The target was a bacterial type II toxin-antitoxin mRNA interferase toxin of the RelE/StbE family.

Target sequence: MKSVHTRQFKKLFDRLPPHIQEIARRKFELFQTNPYHPSFHRRIIQSTAHLPYPHHEFRITREYRATCFMDGDIHVWVFIGSHATFDQTY

Starting nanobody, numbered sequentially along the chain: QVQLQESGGGLVQAGGSLRLSCTVSGRTDDIAVMGWFRQAAGKGREFVAAMEWFFGNTYHTDSVKGRFTISKDSAKNTMYLQMNSLKPEDTAVYYCAHSEDYTPRFPRTKNLNWGQGTQVTVSS

Predicted complex (target, then binder):
């Protein structure tokens, strides 16, 4: 599975608590082998569903989310952060 | 500012191997993709291989698949190109490059930042 990241994603990732960074890394390793693993609770973010590139929400932990959009078969990761920040963004 | 320094080039017989290194310094948190390109005499630069720097996904041009492997050592901030089964057609100046923007479809050469290059010569 192919993934790329944006500058915004990297900045947001670097702001995460270190233990959340570790969990997120392990989740992205799982994602590379099974991008539809049920633990991600993958869903289209409804406020973006009308866009040419709808955004998908992934659960990292109970309180942290990551989002991407699809460019062909490539996942373009654009956001990672707390669910509160997610709600303010989407 | 990211600085790139290639090393490991040289003269090798056909069928031989070389490993190129690209040492990265400076503001490495801005790197999205690192890659290798090559330029044979009288030709334009062509894509060889690249790595998405966060997730580690790799890409190779068809002519080097199975022979060249891109990798990194994050502790040393170094990207490698292991070149096996070298052919005279692989003779070129090899450049490492980086991009700060995501580049979902390779090869792309626009808006890259380049190293100085290292010569690889493969003799018969």
């Amino acid at each position: 599975m192919k993934s790329v990241h944006t500058r915004q994603f990297k900045k947001l990732f670097d702001r995460l608590p270190p233990h959340i960074q570790e969990i997120a890394r392990r989740k992205f390793e799982l994602f590379q082998t099974n991008p539809y693993h049920p633990s991600f609770h993958r869903r289209i973010i409804q406020s973006t569903a009308h866009l040419p590139y709808p955004h998908h929400e992934f659960r990292i932990t109970r309180e942290y989310r990551a989002t991407c959009f699809m460019d062909g078969d490539i996942h373009v990761w654009v956001f990672i952060g707390s669910h509160a920040t997610f709600d303010q963004t989407y | 500012q990211v600085q790139l320094q290639e090393s490991g080039g040289g003269l090798v017989q056909a069928g031989g191997s070389l490993r190129l290194s690209c040492t990265v310094s400076g503001r490495t948190d801005d790197i999205a993709v690192m890659g290798w390109f090559r330029q044979a005499a009288g030709k334009g630069r062509e894509f060889v291989a690249a790595m998405e720097w966060f997730f580690g996904n790799t890409y190779h041009t068809d002519s080097v698949k199975g022979r060249f492997t891109i990798s990194k050592d994050s502790a040393k901030n170094t990207m490698y190109l292991q070149m096996n089964s070298l052919k005279p057609e692989d003779t070129a100046v090899y450049y490492c490059a980086h991009s700060e923007d995501y580049t979902p479809r390779f090869p792309r050469t626009k808006n890259l930042n380049w190293g100085q290059g290292t010569q690889v010569t493969v003799s018969s």

All structures and outcomes here were computed rather than measured, with each effect judged by a score of the modelled interface.

Step 1 made Glu52→Ile + Thr58→Glu in the nanobody's CDR2. Glu52 had packed against target Val4 and His5 and hydrogen-bonded to the latter's backbone and side chain, while the Thr58 backbone bonded to target Lys2. Predicted binding was far weaker, and no reliable pose emerged. Isoleucine's side chain cannot form hydrogen bonds, a plausible cause, though the mutations were not separated.

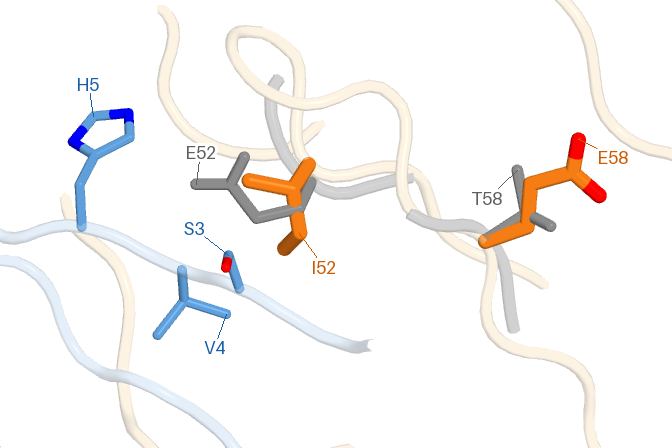
Glu52→Ile + Thr58→Glu near target Ser3, Val4 and His5, with old side chains gray, new ones orange and target residues blue. In every panel, a dashed line is a polar contact in that particular model; only those that persist from model to model count as bonds in the text.

Step 2 returned to the starting parent with Asn57→Gly + Tyr102→Phe. Asn57, in CDR2, had bonded to the backbone of target Met1 and Ser3 and touched Lys2; Tyr102, in CDR3, had rested on target Val4 and Val76. The variant was far inferior by the score and could not be placed confidently. Both mutations removed polar groups, and either loss might have mattered.

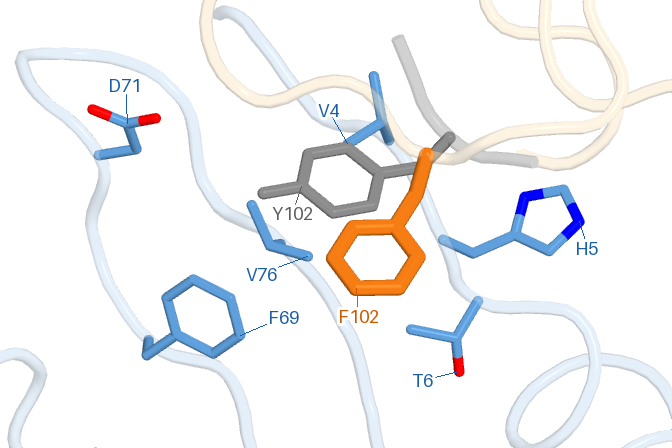
Tyr102→Phe near target Val4, Asp71 and Val76.

In step 3, Asn57→Met + Tyr102→Ile altered the same backbone-bonding asparagine and valine-contacting tyrosine. Predicted binding was again much weaker, with the pose unresolved. Greasy side chains were apparently no substitute for this polar and aromatic pair.

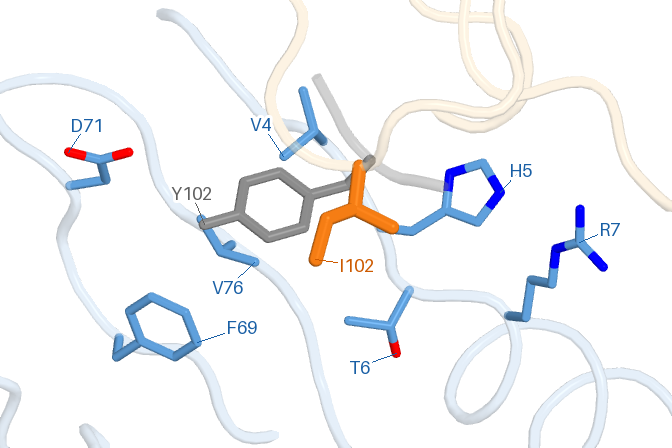
Tyr102→Ile near target Val4, Phe69 and Val76.

Step 4 combined Asp29→Glu + Phe55→Leu. Asp29, in CDR1, had only grazed target Lys10. Phe55, in CDR2, had packed against target Ser3, Val4, His5, Phe9, Phe28 and Trp77, its backbone bonding to Gln32. By the score, the result was far inferior, and its placement was uncertain. Phe55 was the likelier cause, since leucine would fill that aromatic-lined pocket less completely.

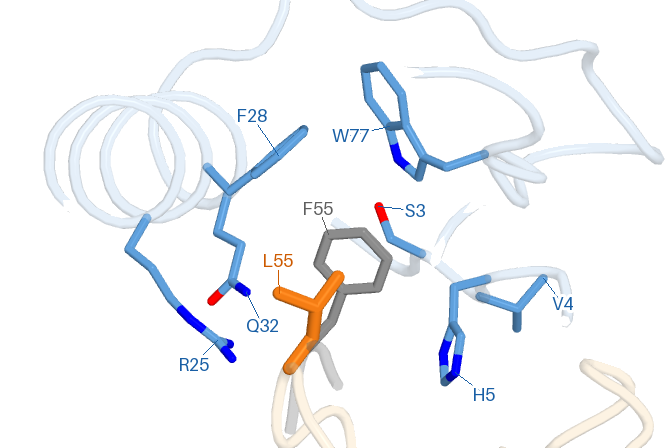
Phe55→Leu, overlaid on the earlier pose, near target His5, Phe28 and Trp77.

Step 5 paired Glu52→Asp + Thr109→Glu, changing the acid beside target Val4 and His5 and a CDR3 residue with no steady target contact. Predicted binding was stronger, and this design became the parent. Asp52 kept the glutamate's contacts, while Glu109 found no stable partner. Binder Tyr59 gained packing on target Val4 and Ile74 and a bond to the Ser3 backbone. The shorter acid may have let CDR2 settle closer, although Glu109 could also have contributed.

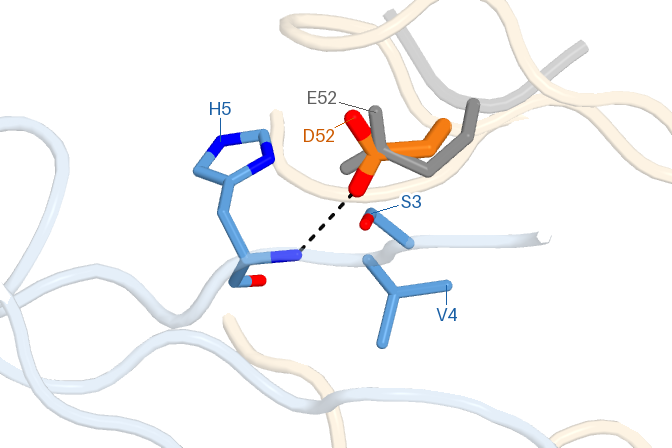
Glu52→Asp beside target Ser3, Val4 and His5.

Step 6 introduced Asp52→Asn + Tyr59→Glu. Asp52 had held target His5, and Tyr59, also in CDR2, had contacted target Lys2, Ser3, Val4 and Ile74. The variant was inferior to the parent by the score. Asn52 bonded to the target's Ser3 backbone instead of His5, and Glu59 traded the ring's contacts for a salt bridge to target Lys2. Binder Phe54 reached target Phe28, but binder Thr58, Asp101 and Tyr102 lost hydrogen bonds. The new charge pair apparently could not repay these losses.

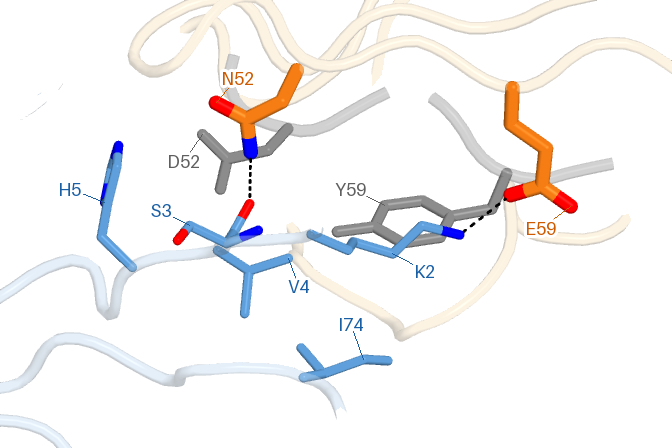
Asp52→Asn + Tyr59→Glu near target Lys2, His5 and Ile74.

Step 7 made Asp52→Tyr alone, replacing the acid that packed on target Val4 and bonded to His5. Predicted binding became far weaker, and no dependable pose was found. A large ring probably could neither fit there nor reproduce the carboxylate's hydrogen bonds.

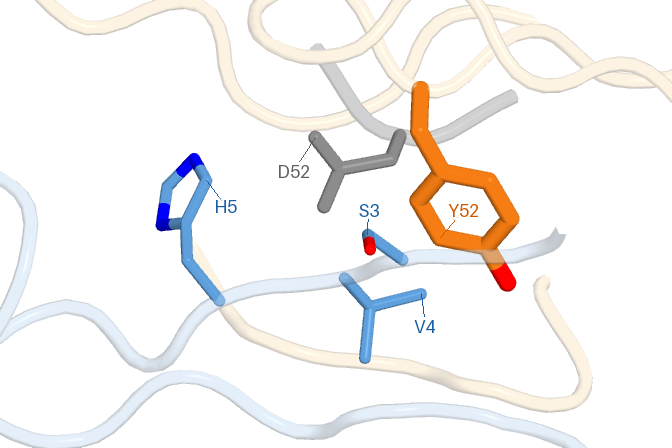
Asp52→Tyr beside target Ser3, Val4 and His5.

In step 8, Phe54→Ile + Tyr59→Thr exchanged two CDR2 rings. Phe54 had lain against target His5, Phe9, Lys10, Phe13 and Arg25, and Tyr59 against target Lys2, Val4 and Ile74. This design was far inferior by the score and lacked a trustworthy pose. The smaller, branched side chains presumably covered too little surface, though their separate effects remained unknown.

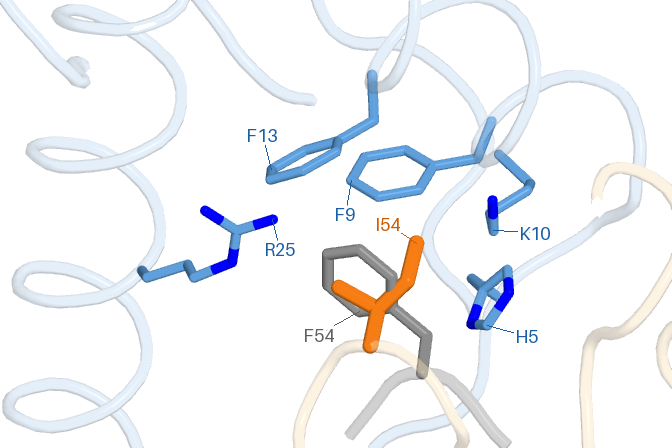
Phe54→Ile near target Phe9, Lys10 and Phe13.

Step 9 made Val33→Ile + Arg105→Gly, in CDR1 and CDR3 respectively. Neither old residue touched the target steadily in the parent, although Arg105 had formed a salt bridge with target Asp71 in the starting design. Predicted binding was much stronger, and both mutations were carried forward. Ile33 reached target Val4, the Gly105 backbone bonded to target Asp71, and binder Asn57 gained a bond to target Gln32. Isoleucine's extra carbon may have closed a gap, while glycine's flexibility may have let the loop approach the acid. Neither was tested alone.

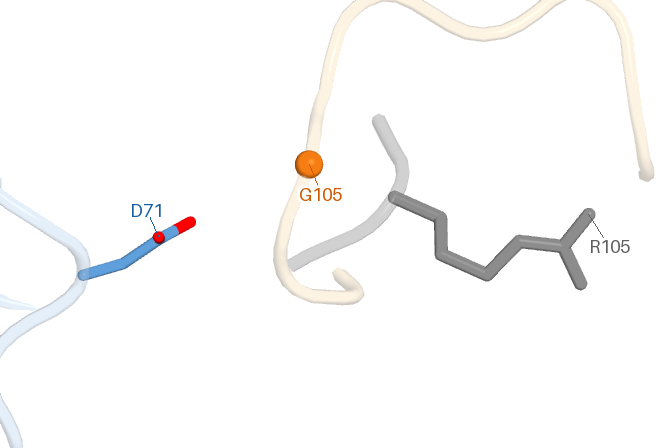
Arg105→Gly beside target Asp71.

Step 10 brought Phe55→Ile + Asp101→Ser. Phe55 had occupied the pocket lined by target Phe9, Phe28 and Trp77, while Asp101, in CDR3, had packed on target Arg7 and bonded to its backbone. The score rated the variant far inferior. The nanobody adopted a different pose, with Ile55 just brushing target Val4 and Ser101 bonding to target Gln8. As in step 4, losing the ring probably removed an anchor, though the second mutation clouded the comparison.

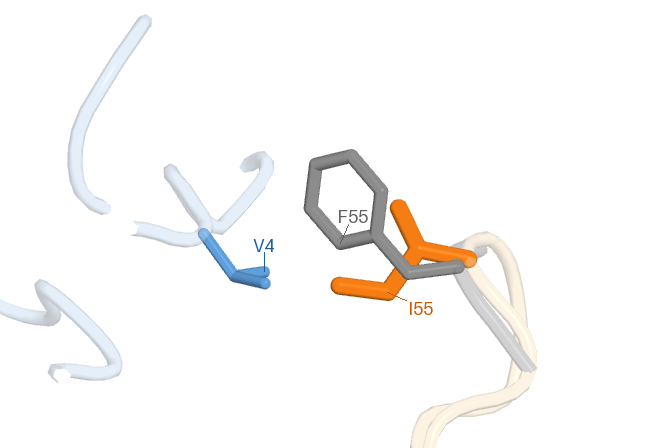
Phe55→Ile near target Val4, with the old binder overlaid on the new pose.

Step 11 applied Phe54→Thr + Asn57→Tyr. Phe54 had packed on target His5, Phe9, Lys10 and Phe13, and Asn57 had bonded to target Met1, Ser3 and Gln32. Much weaker binding was predicted, without a credible pose. Threonine likely left hydrophobic surface uncovered, and tyrosine may have crowded the target's N-terminus.

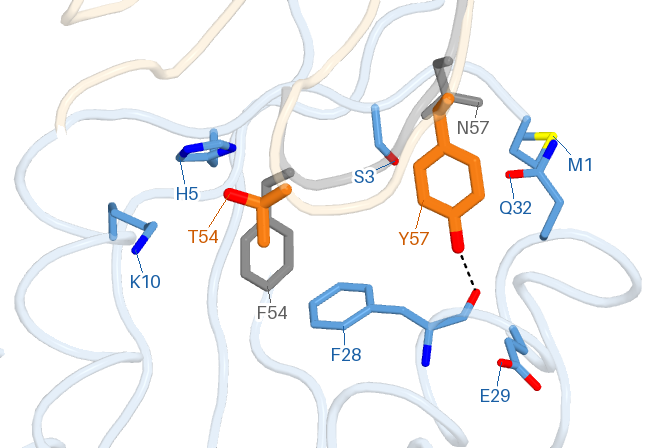
Phe54→Thr + Asn57→Tyr near target Met1, His5, Lys10 and Gln32.

In step 12, Asp52→Glu + Glu100→Ala changed the acid bonded to target His5 and a CDR3 acid paired with target Arg7. The design was inferior by the score. Glu52 kept the same contacts and the binder's Phe55 backbone gained a bond to target Gln32, but Ala100 had no steady contact. The missing salt bridge was a likely cost, and the longer acid at 52 may have been another.

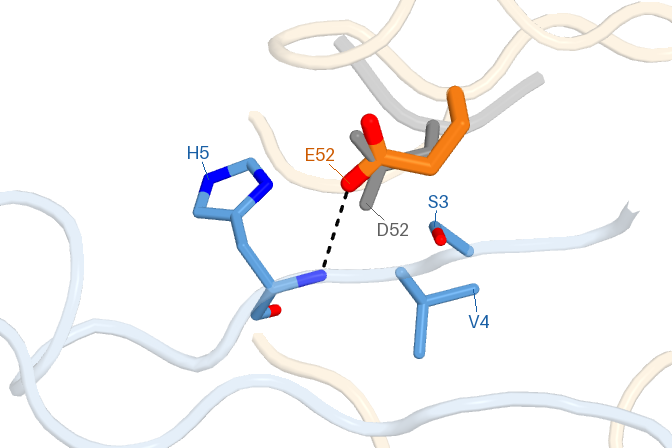
Asp52→Glu beside target Ser3, Val4 and His5.

Step 13 made Glu100→Asp, shortening the partner of target Arg7. Predicted binding was essentially unchanged, and the parent stayed. Asp100 retained the salt bridge, suggesting that charge mattered more than length here.

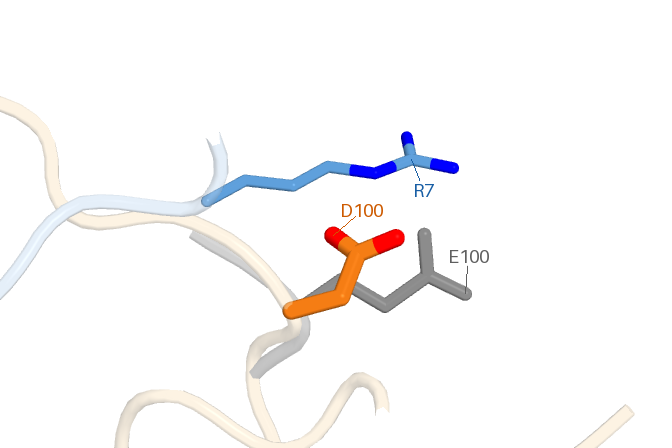
Glu100→Asp beside target Arg7.

Step 14 tested Tyr102→His. The tyrosine had packed on target Val4 and Val76 and hydrogen-bonded to Asp71. By the score, the mutant was far inferior. Yet His102 kept those same partners. Binder Asp101 shifted its packing from target Arg7 to Thr6, and binder Asn57 lost its bond to target Gln32. These changes hardly explained so large an effect; perhaps the smaller, more polar ring covered the valines less well.

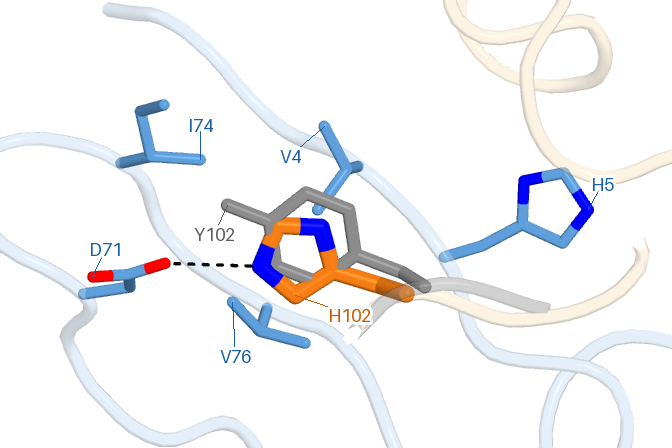
Tyr102→His near target Val4, Asp71 and Val76.

Step 15 made Asn57→Ser. The asparagine had packed on target Lys2 and Ser3 and bonded to Gln32 and the backbone of Met1 and Ser3. Predicted binding was stronger, making this the new parent. Ser57 kept only the Lys2 packing and the Ser3 backbone bond. The contacts alone did not explain the gain, but a compact hydroxyl side chain may have made that bond with less strain.

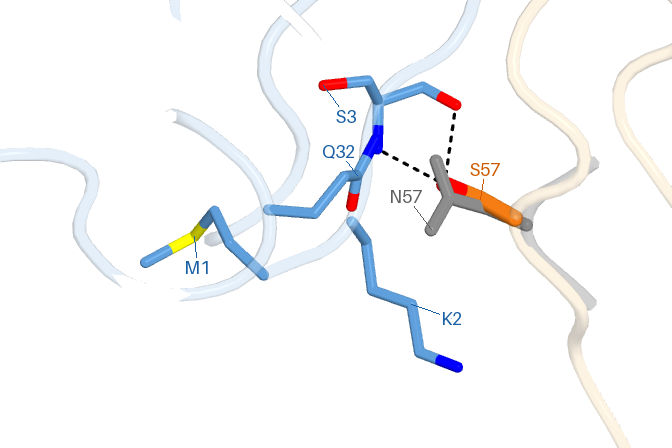
Asn57→Ser near target Met1, Lys2, Ser3 and Gln32.

Step 16 repeated Glu100→Asp in the new parent, where the glutamate still paired with target Arg7. The two were comparable by the score, so Glu100 remained. Aspartate again preserved the salt bridge, probably because the flexible arginine could reach either acid.

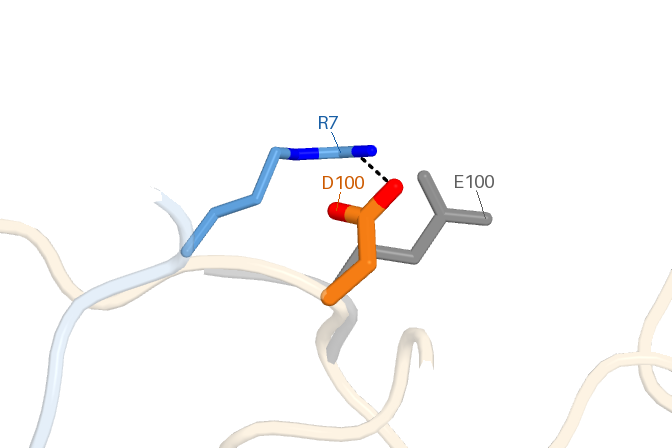
Glu100→Asp next to target Arg7.

The best design overall came from step 15 and carried Val33→Ile + Glu52→Asp + Asn57→Ser + Arg105→Gly + Thr109→Glu. Its interface was confidently modelled, and its predicted binding was far stronger than that of the starting nanobody.

Final sequence: QVQLQESGGGLVQAGGSLRLSCTVSGRTDDIAIMGWFRQAAGKGREFVAAMDWFFGSTYHTDSVKGRFTISKDSAKNTMYLQMNSLKPEDTAVYYCAHSEDYTPGFPREKNLNWGQGTQVTVSS

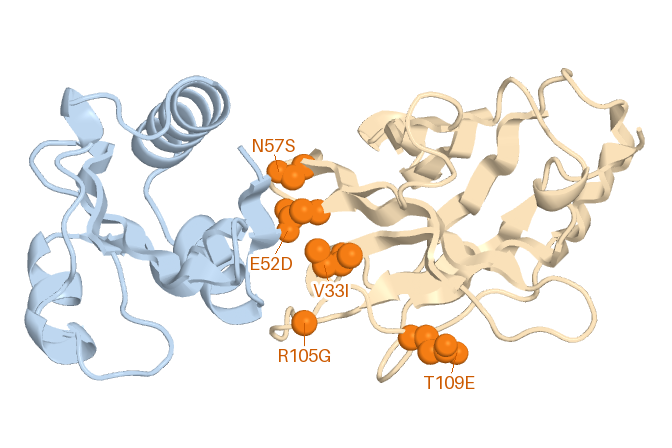
The final complex, with the target pale blue, the binder pale orange and side chains that differ from the start as orange spheres.

For this target, the predictions favored a CDR2 that gripped the N-terminal strand. Binder Phe54 and Phe55 supplied rings for the patch around target Phe9, Phe13, Phe28 and Trp77. A short acid at binder position 52 held target His5, and a small polar residue at 57 bonded to the target's Ser3 backbone. Binder Ile33, Tyr59 and Tyr102 covered target Val4, with the tyrosines extending to Ile74 and Val76. In CDR3, either acid at 100 served target Arg7, supported by binder Asp101, and the Gly105 backbone met target Asp71.

The changes to avoid, according to the predictions, were bulk or loss of the acid at binder position 52, replacement of the rings at 54, 55, 59 and 102, and loss of the charge at 100. Most of these rested on paired mutations; only the penalties for Asp52→Tyr and Tyr102→His were seen in isolation.